Designing an antibody against a TipAS antibiotic-recognition domain-containing protein from Calidithermus

Target sequence: MKPLDELFREAGEAHHRAFAHAGGDDPQWPRWYAEYLHPRLQAYARRPLGREELAEWLARMGREVQGPGWPAQYARRFSEEYGRE

Starting antibody Fv, with heavy and light chains each numbered sequentially: VH: EVQLQESGPSLVKPSQTLSLTCSVTGDSVNSRFWSWIRKFPGNKLEYMGYISGPGNTNYHPSLKSRISITRDTSKNQYYLQLNSVTTEDTATYYCARGAPIYWGQGTSVTVSS VL: DIVLTQSPATLSVTPGDSVSLSCRASQSVDKFLHWYQQKSHESPRLLIKYASESLSGIPSRFSGSGSGTDFTLSINSVETEDFGMYFCQQSESGMRTFGGGTKLEIK

Predicted structure:
């Protein structure tokens, strides 16, 4: 199972490819990320996660987390809130 | 209406770090790609890089070893740090949003002893 | 990197002339090409987006055409306020690139 921070970084790369031509103009980026991550995050969670719950969590992370260290920060916060154990 | 305003020093010595701030009103710095662009003497433009909604960064390959773009969503600001500057970094620096690009006011930076 | 080549580098005209500025891409950028005007001591201003889309507040004498690799900015009946630098910029890739610019100057 890959490190969780790599999974978040991969989501960022996938979003970049999808929205590069629009300059990242995706005001609903938390929902896009949630659709990408939803099937990929279930193994890391102690319970099943819904797409809407994940989108809301991602929106909060976007407000709270700064800068280029975000994949590790998202991974740590996800593990704290949703992780096994 | 979106407004972008650069601030920072106008003169930096070689080998030092150039630090600039972009203050944004009318949009959130975590909404899309937020960029730094510079114009050299001679009217050549270089796209330096961006920071994305969740905080992902992408930098021009020639700058990757010395550039950092960060933000503070509570202040609605984002920042450029360019390390180890030389006189070749003398330029007007713009903060910028999205594509097509919405440009800031620009700030002139001279690198000189 | 997608290289954008603008020609001519300098275009000297008399007010009232109609002109065309060229931007050629090293590979297809589809319609993701934009034109900016920059006058002395000002920030660039967006003139045309997505190759040919007009903008509110931009004089109708400015128009754009092209797709893929060959693009043109046209200015019908140049006015004295139009002199300055013109840049094309592609947004097909995440690492944006700019053309080298065309200087429009009075003859």
């Amino acid at each position: 199972m890959k490190p969780l921070d790599e999974l978040f970084r991969e989501a960022g790369e996938a979003h970049h490819r999808a929205f590069a031509h629009a300059g990242g103009d995706d005001p609903q980026w938390p929902r896009w990320y949630a659709e990408y991550l939803h099937p990929r995050l279930q193994a890391y969670a102690r319970r099943p996660l819904g797409r809407e719950e994940l989108a809301e969590w991602l929106a909060r992370m976007g407000r709270e987390v700064q800068g280029p260290g975000w994949p590790a920060q998202y991974a740590r916060r996800f593990s704290e809130e949703y992780g096994r154990e | 209406e979106v407004q972008l305003q650069e601030s920072g020093p106008s003169l930096v010595k070689p080998s030092q770090t150039l630090s600039l701030t972009c203050s944004v009103t009318g949009d959130s710095v975590n909404s899309r790609f937020w960029s730094w662009i510079r114009k050299f003497p001679g009217n050549k433009l270089e796209y330096m890089g961006y920071i994305s909604g969740p905080g992902n960064t992408n930098y021009h390959p020639s700058l990757k070893s010395r550039i950092s773009i960060t933000r503070d969503t509570s202040k609605n600001q984002y920042y450029l740090q360019l390390n180890s500057v030389t006189t070749e970094d003398t330029a007007t620096y713009y903060c910028a949003r999205g594509a097509p690009i919405y440009w800031g006011q620009g700030t002139s930076v001279t690198v000189s002893s | 990197d997608i290289v954008l080549t603008q020609s001519p580098a300098t275009l000297s005209v008399t007010p009232g002339d109609s002109v065309s500025l060229s931007c050629r891409a090293s590979q297809s950028v589809d319609k993701f090409l934009h034109w900016y005007q920059q006058k002395s001591h000002e920030s660039p201003r967006l003139l045309i987006k997505y190759a040919s889309e007009s903008l509110s507040g931009i004089p109708s004498r400015f128009s754009g055409s092209g797709s893929g690799t060959d693009f043109t900015l046209s200015i019908n009946s140049v006015e004295t306020e139009d002199f300055g630098m013109y840049f094309c910029q592609q947004s097909e890739s995440g690492m944006r690139t700019f053309g080298g610019g065309t200087k429009l100057e009075i003859k």

All structures and binding effects described here are predicted by a model, and none is an experimental finding.

1. Problem: Heavy Phe33 rests against the target's His16, Gly23 and Gly24, while light Arg96 only grazes target Ala22, Gly23 and Gly24. What happens with glycine in place of heavy Phe33 and tyrosine in place of light Arg96? Solution: The predicted effect is strongly positive, and this variant becomes the parent sequence, the basis for further mutations. Heavy Gly33 makes a backbone hydrogen bond to target Asp25. Light Tyr96 lies against target Ala20 and Gly23, hydrogen-bonding to their backbones. Small residues leave this loop's backbone accessible, which probably suits tyrosine, though the two mutations share the credit.

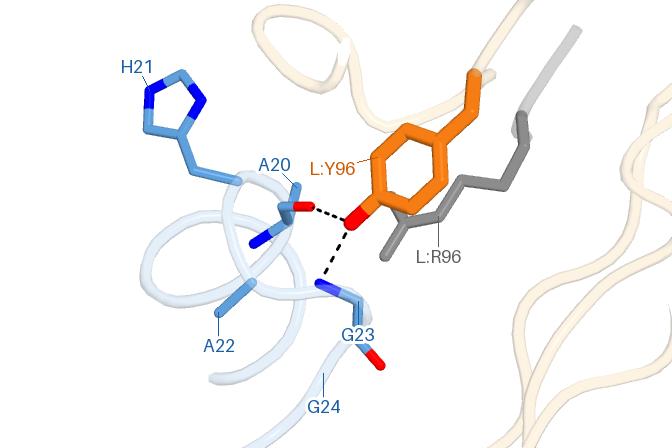
Tyrosine in place of light Arg96 beside target residues Ala20 to Gly24, with the old side chain gray, the new one orange and the target blue. In every panel, a dashed line is a polar contact in that particular model; some don't hold up in repeat predictions, and the text doesn't count them.

2. Problem: Heavy Asn56 touches target Gly12 and hydrogen-bonds to its backbone. How does tyrosine in its place fare? Solution: The predicted effect is positive, and the mutation joins the parent sequence. The ring spreads across the target's helical residues Gly12, Glu13, His16 and Trp70. Covering this broader surface likely outweighs the lost hydrogen bond.

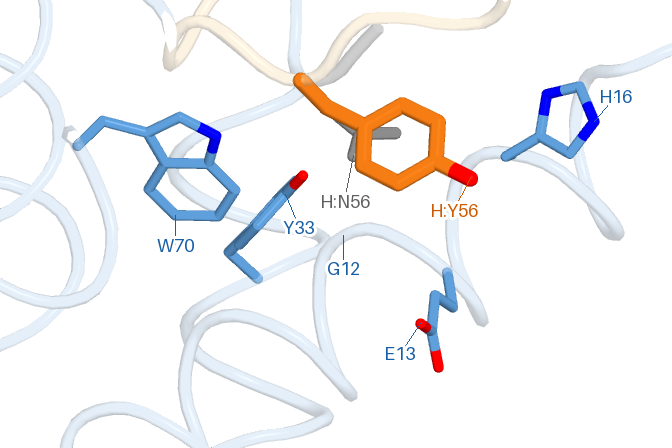
Tyrosine in place of heavy Asn56, with target Gly12, Glu13, His16, Tyr33 and Trp70.

3. Problem: Heavy Arg32 contacts target Pro27 and forms a salt bridge with target Asp25, which heavy Arg97 only brushes. What follows from tyrosine in place of heavy Arg32 and lysine in place of heavy Arg97? Solution: The predicted effect is strongly negative, so the parent sequence stays. Tyrosine keeps both neighbours but cannot form the salt bridge, and lysine hardly reaches the aspartate. Leaving that charge without a partner may be the cost.

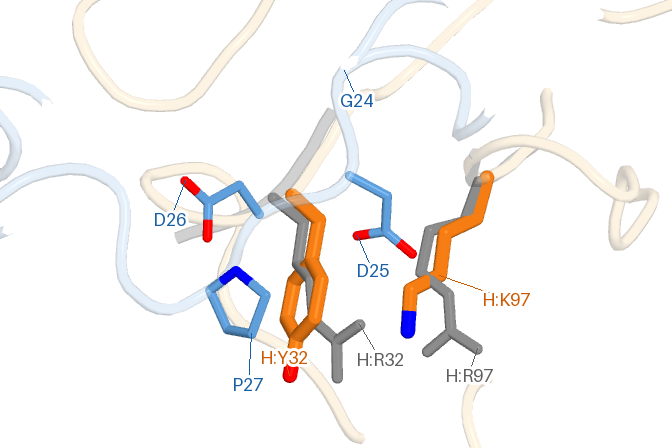
Tyrosine in place of heavy Arg32 and lysine in place of heavy Arg97, near target Gly24 to Pro27.

4. Problem: Heavy Asn58 touches target His16, heavy Ala99 meets target Ala22 with a backbone hydrogen bond, and light Gly94 grazes target Ala20. What comes of tyrosine in place of heavy Asn58, leucine in place of heavy Ala99 and phenylalanine in place of light Gly94? Solution: Together they have a positive predicted effect, and all enter the parent sequence. Heavy Tyr58 stays on His16, and heavy Leu99 stays on Ala22 without the bond. Light Phe94 covers target His16, Phe19, Ala20, Gly23 and Gly24, while light Tyr50 and Ser91 gain hydrogen bonds to target His21. A closer fit around this loop is a plausible shared benefit.

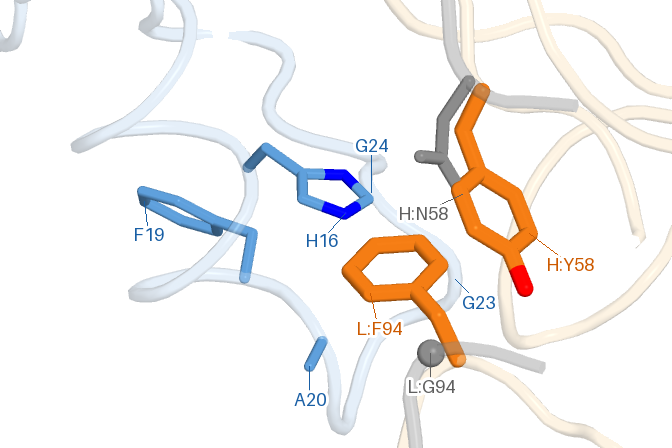
Phenylalanine in place of light Gly94 and tyrosine in place of heavy Asn58, with target His16, Phe19, Ala20, Gly23 and Gly24.

5. Problem: Heavy Tyr56 covers the target's Gly12 patch, heavy Gly98 skims target Ala22 and Asp25, and light Phe94 spans target His16 and the following loop. What about glutamate in place of heavy Tyr56, asparagine in place of heavy Gly98 and tyrosine in place of light Phe94? Solution: The variant is dropped, with a strongly negative predicted effect. Heavy Glu56 hydrogen-bonds to target Trp70 and heavy Asn98 to the target's Gly23 backbone, but light Tyr94 retains only His16. The new bonds apparently cannot replace the lost ring contacts, and glutamate may be unwelcome near target Glu13.

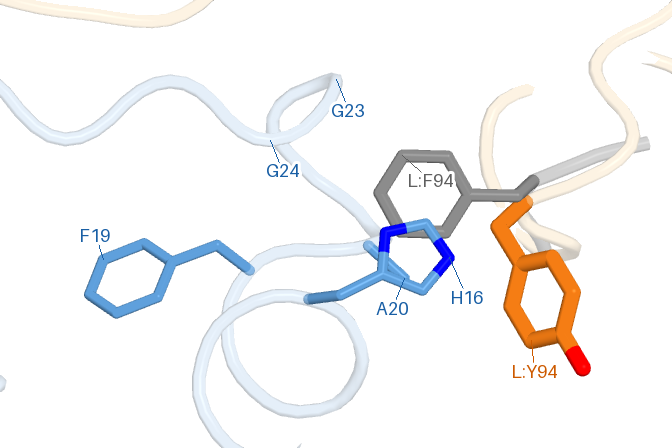
Tyrosine in place of light Phe94, with target His16, Phe19, Ala20, Gly23 and Gly24.

6. Problem: Heavy Pro54 sits among the target's aromatic Trp29, Tyr33, Trp70 and Tyr74, and the backbone of light Glu92 hydrogen-bonds to target His21. What do isoleucine in place of heavy Pro54 and tyrosine in place of light Glu92 do? Solution: Their predicted effect is strongly negative, and neither is kept. Isoleucine now meets target Glu56 and Trp57, and tyrosine grazes target Pro48. These unfamiliar neighbours suggest that the antibody has shifted, though either mutation could be responsible.

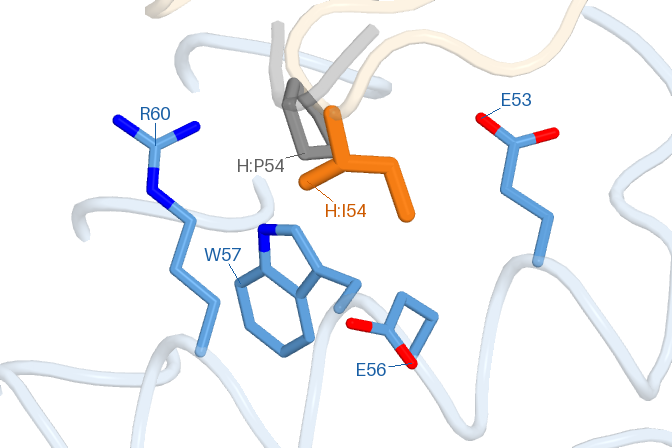
Isoleucine in place of heavy Pro54, with the old binder laid onto the new pose near target Glu53, Glu56, Trp57 and Arg60.

7. Problem: Light Ser91 hydrogen-bonds to target His21, while heavy Tyr56 and light Phe94 flank target His16. How does a variant fare with serine in place of heavy Tyr56, arginine in place of light Ser91 and leucine in place of light Phe94? Solution: A strongly negative predicted effect rules it out. Serine keeps only a hydrogen bond to target Trp70, and leucine reaches just His16 and Ala20. Arginine touches target His21 and Gly23 without serine's bonds, and light Tyr50 and Tyr96 each lose a bond to this loop. Crowding there and the missing heavy-chain ring may both contribute.

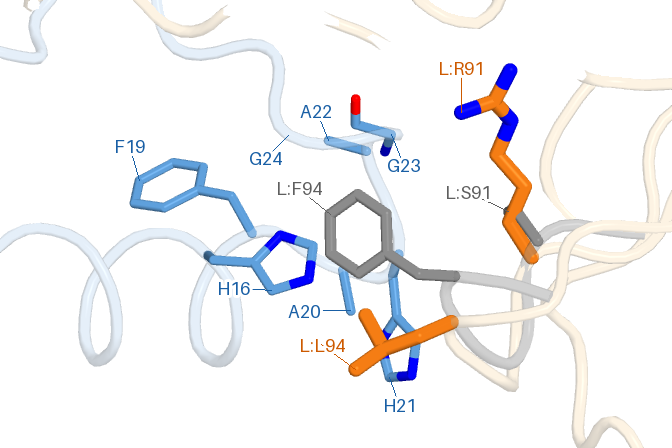
Leucine in place of light Phe94 and arginine in place of light Ser91, with target His16 and Phe19 to Gly24.

8. Problem: Heavy Arg32 touches target Pro27 and pairs with target Asp25. What if tyrosine in its place is the only mutation? Solution: The predicted effect is neutral, and the parent sequence is retained. Tyrosine keeps both neighbours, while heavy Arg97 takes over the salt bridge. This suggests that variant 3 suffered because its lysine did not provide the same backup.

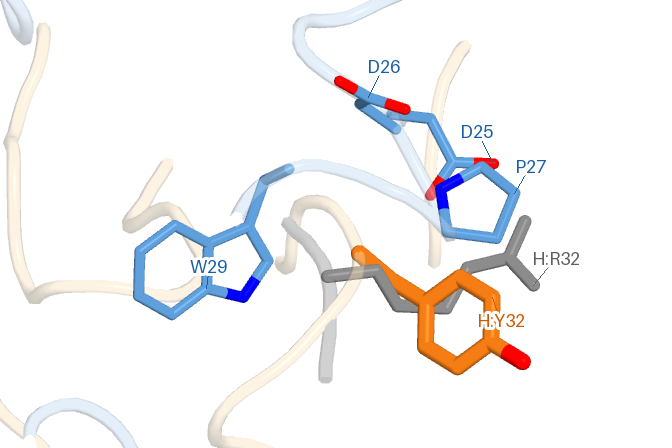
Tyrosine in place of heavy Arg32, with target Asp25, Asp26, Pro27 and Trp29.

9. Problem: Heavy Tyr50 hydrogen-bonds to target His16 and touches Gly24, heavy Tyr56 covers the Gly12 patch, and heavy Gly98 skims Ala22 and Asp25. What results from histidine in place of heavy Tyr50, serine in place of heavy Tyr56 and alanine in place of heavy Gly98? Solution: The predicted effect is negative, and the variant is set aside. Alanine gains contact with target Asp25, but histidine scarcely reaches His16 and serine only bonds to Trp70. Shortening both tyrosines probably leaves the target's His16 helix poorly covered.

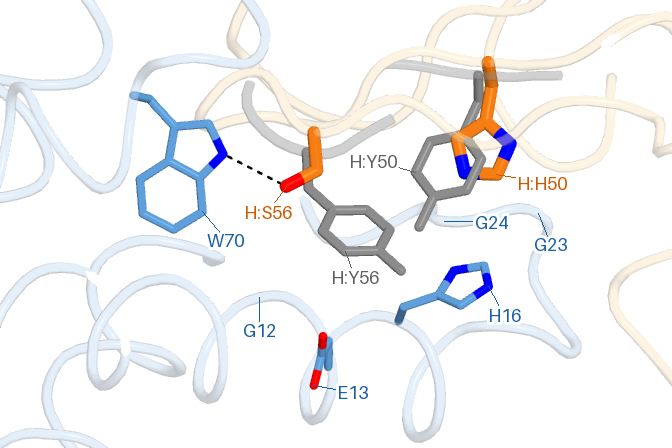
Serine in place of heavy Tyr56 and histidine in place of heavy Tyr50, with target Gly12, Glu13, His16, Gly23, Gly24 and Trp70.

10. Problem: Light Phe94 touches target His16, Phe19, Ala20, Gly23 and Gly24. What does restoring glycine in its place do? Solution: The predicted effect is neutral, so the parent sequence keeps phenylalanine. Glycine makes no lasting target contact, and light Ser91 and Tyr96 each lose a hydrogen bond, while heavy Pro54 gains a backbone bond to target Tyr74. The ring seems dispensable despite its broad contact, so it cannot by itself explain variants 4, 5 or 7.

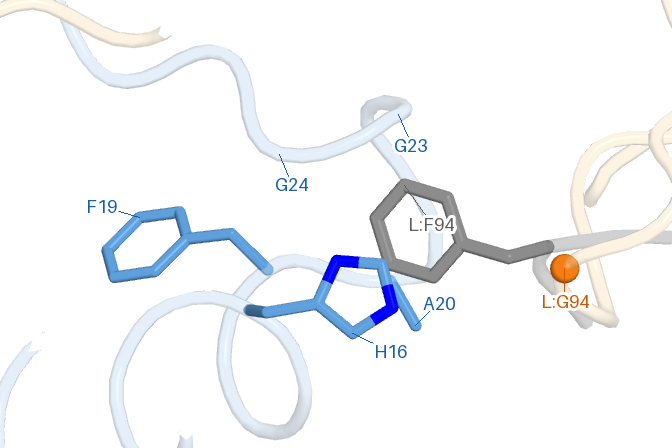
Glycine in place of light Phe94, with target His16, Phe19, Ala20, Gly23 and Gly24.

11. Problem: Heavy Pro54 occupies the target's aromatic cluster, light Ser91 bonds to target His21, and light Tyr96 bonds to target Ala20 and Gly23. What happens with methionine in place of heavy Pro54, asparagine in place of light Ser91 and arginine in place of light Tyr96? Solution: The combination has a strongly negative predicted effect and is discarded. Methionine keeps the cluster and adds target Phe8, and asparagine bonds to the Ala20 and His21 backbones. Arginine merely touches Gly23. Losing tyrosine's bonds or proline's rigidity may outweigh the added contacts.

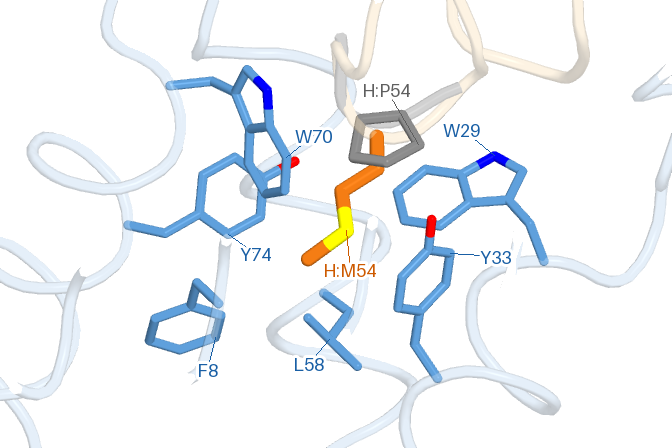
Methionine in place of heavy Pro54, with target Phe8, Trp29, Tyr33, Leu58, Trp70 and Tyr74.

12. Problem: Heavy Pro54 lies in the target's aromatic cluster, heavy Leu99 touches target Ala22, and light His34 grazes target His21. What about tyrosine in place of heavy Pro54, glutamine in place of heavy Leu99 and lysine in place of light His34? Solution: The predicted effect is strongly negative, and the parent sequence stands. The model finds no reliable placement for this antibody, so contacts cannot explain the result.

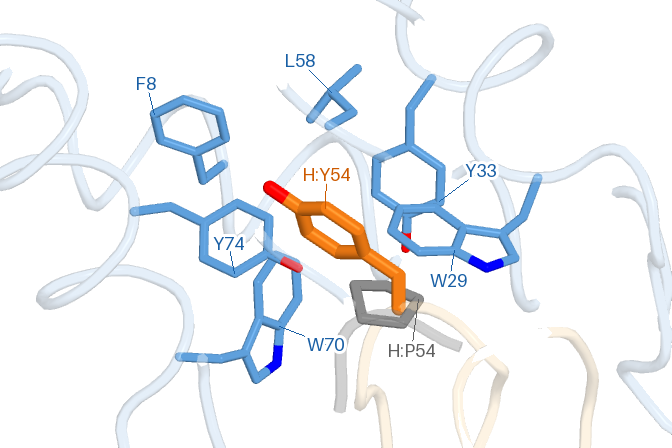
Tyrosine in place of heavy Pro54, laid onto the parent sequence's pose beside target Phe8, Trp29, Tyr33, Leu58, Trp70 and Tyr74.

13. Problem: Heavy Tyr58 rests on target His16, and light Phe32 on target His21. How do threonine in place of heavy Tyr58 and serine in place of light Phe32 fare? Solution: Neither is adopted, because the predicted effect is strongly negative. Threonine still touches His16, but serine hardly meets His21, and light Phe94 slips off target Phe19 and Ala20. Flat rings probably support these histidines better than short polar side chains do.

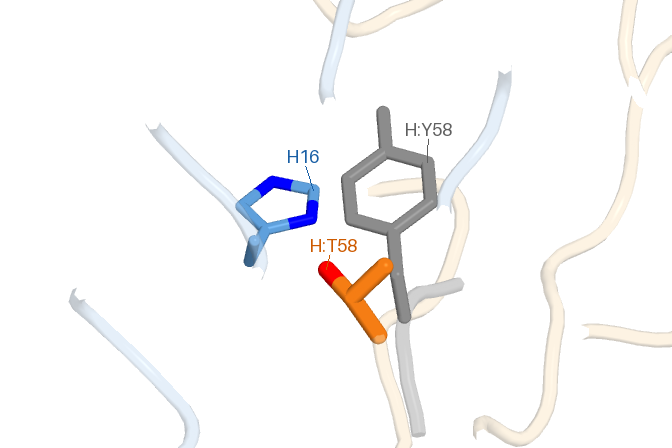
Threonine in place of heavy Tyr58, beside target His16.

14. Problem: Heavy Pro54 meets the target's aromatic cluster, while light Phe94 and Tyr96 lie along its Ala20 loop. What follows from tryptophan in place of heavy Pro54, histidine in place of light Phe94 and glutamine in place of light Tyr96? Solution: The predicted effect is negative, so the variant is not kept. Tryptophan adds target Phe8 and Leu58, showing that the modelled cluster can admit a large ring. However, histidine only brushes target His16, glutamine retains just the Ala20 bond, and light Ser91 and Glu92 lose backbone bonds to His21. A looser hold on the loop may be the cause.

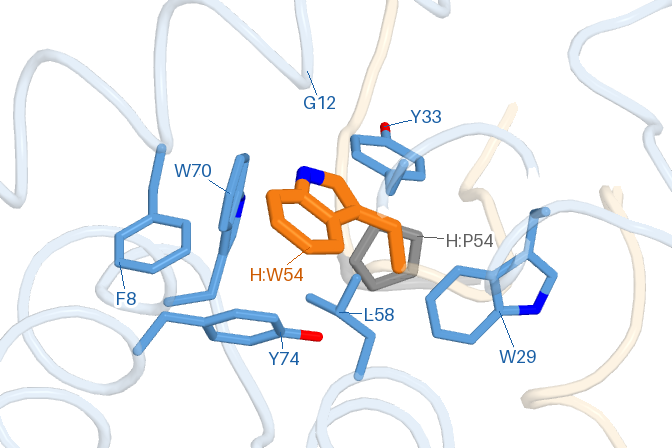
Tryptophan in place of heavy Pro54, with target Phe8, Gly12, Trp29, Tyr33, Leu58, Trp70 and Tyr74.

15. Problem: Heavy Ser31 skims target Asp26, Pro27 and Trp29, and heavy Arg32 touches Pro27 and pairs with Asp25. What comes of tyrosine in place of heavy Ser31 and leucine in place of heavy Arg32? Solution: With a negative predicted effect, the pair is left behind. Tyrosine settles against Trp29, leucine keeps arginine's neighbours, and heavy Arg97 again supplies the salt bridge. These contacts do not explain the decline.

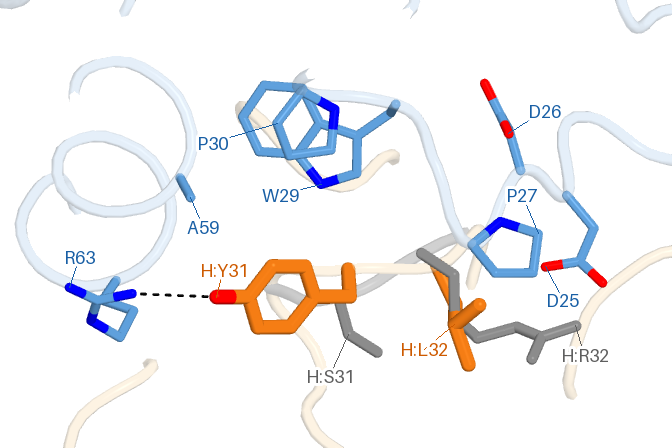
Leucine in place of heavy Arg32 and tyrosine in place of heavy Ser31, near target Asp25, Asp26, Pro27 and Trp29.

16. Problem: Heavy Ser31 skims target Asp26, Pro27 and Trp29, light Phe32 rests on target His21, and light Tyr96 bonds to target Ala20 and Gly23. What about glycine in place of heavy Ser31, methionine in place of light Phe32 and leucine in place of light Tyr96? Solution: The predicted effect is strongly negative, and the parent sequence remains. All three new residues only graze their neighbours. Removing both light-chain rings likely loosens the grip on the loop, and leucine has no hydroxyl for hydrogen bonding.

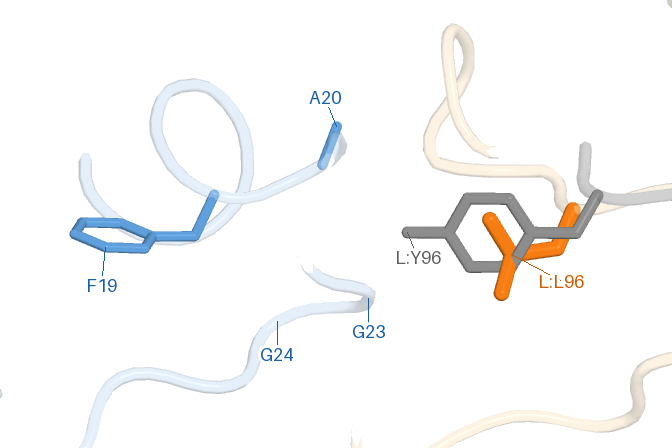
Leucine in place of light Tyr96, with target Phe19, Ala20, Gly23 and Gly24.

17. Problem: Heavy Asn30 touches target Gly62 and Arg63 and makes a backbone bond to Trp29, while light His34 grazes target His21. What do leucine in place of heavy Asn30 and arginine in place of light His34 do? Solution: They are rejected, with a strongly negative predicted effect. Both keep their old contacts, but heavy Arg71 loses its bonds to the target's Gly62 and Val65 backbones, and light Tyr50 loses its bond to His21. The harm may therefore be indirect.

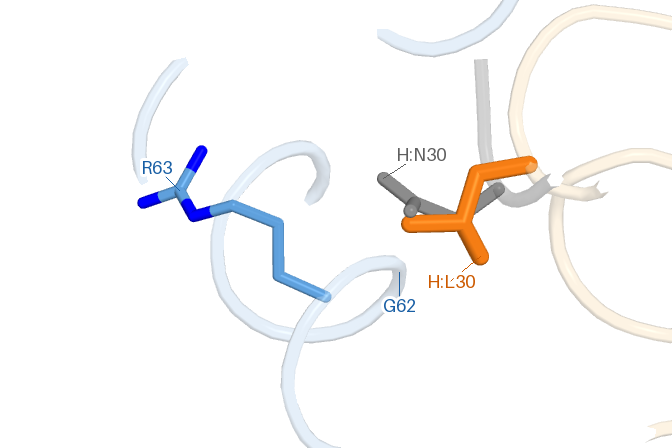
Leucine in place of heavy Asn30, with target Gly62 and Arg63.

18. Problem: Light Phe32 lies against target His21. How does tyrosine in its place fare? Solution: The predicted effect is neutral, leaving the parent sequence unchanged. Tyrosine keeps the contact without bonding to the histidine, suggesting that the ring matters and the hydroxyl adds little.

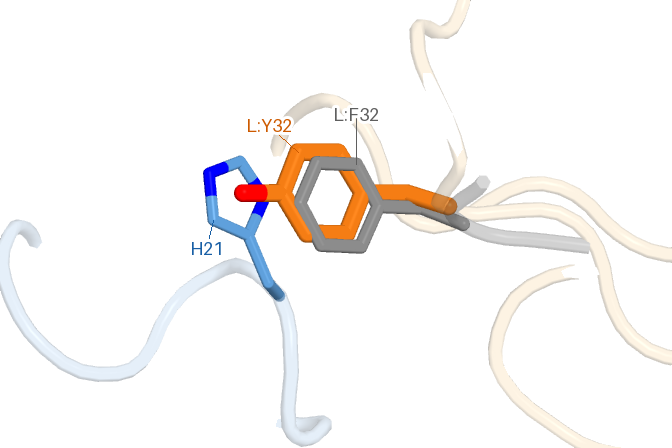
Tyrosine in place of light Phe32, beside target His21.

The best design is variant 4, which carries heavy Gly33, Tyr56, Tyr58 and Leu99 with light Phe94 and Tyr96. Relative to the start, the predicted effect is strongly positive, and the model is confident in the interface.

Final sequence: VH: EVQLQESGPSLVKPSQTLSLTCSVTGDSVNSRGWSWIRKFPGNKLEYMGYISGPGYTYYHPSLKSRISITRDTSKNQYYLQLNSVTTEDTATYYCARGLPIYWGQGTSVTVSS VL: DIVLTQSPATLSVTPGDSVSLSCRASQSVDKFLHWYQQKSHESPRLLIKYASESLSGIPSRFSGSGSGTDFTLSINSVETEDFGMYFCQQSESFMYTFGGGTKLEIK

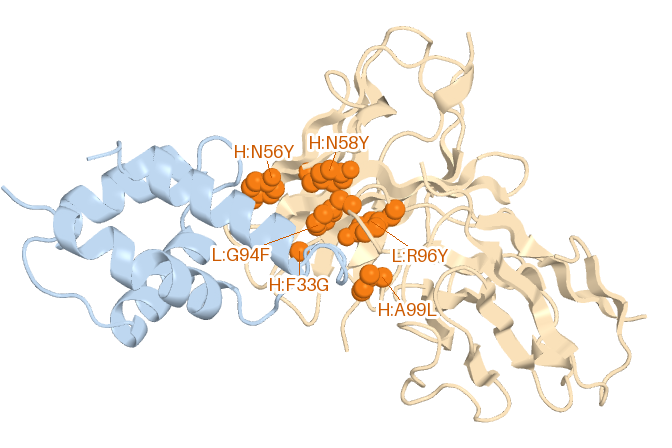
The whole final complex, with the target pale blue, the binder pale orange and the side chains that differ from the start as orange spheres.

The predictions favor aromatic rings around the target's two interface histidines. Heavy Tyr50, Tyr56 and Tyr58 surround His16, with Tyr56 the only improvement shown in isolation. Phenylalanine or tyrosine at light 32 suits His21. The target's Ala20 to Asp25 loop appears to want hydrogen-bond partners, supplied by light Tyr50, Ser91, Glu92 and Tyr96 and by heavy Gly33. Light 94 accepts either phenylalanine or glycine.

The predictions also favor an arginine within reach of target Asp25, at heavy 32 or 97. Heavy Pro54 is the best-supported choice for the aromatic cluster, although its replacements only appear alongside other mutations. Heavy Asn30 and the framework residues Arg71 and Thr73 hold the target's Gly62 to Gln66 stretch. On the evidence of combined mutations, the changes to avoid are replacing the rings near the histidines with short polar residues, removing light Tyr96, losing both arginines near Asp25, and placing long positive side chains at light 34 or 91.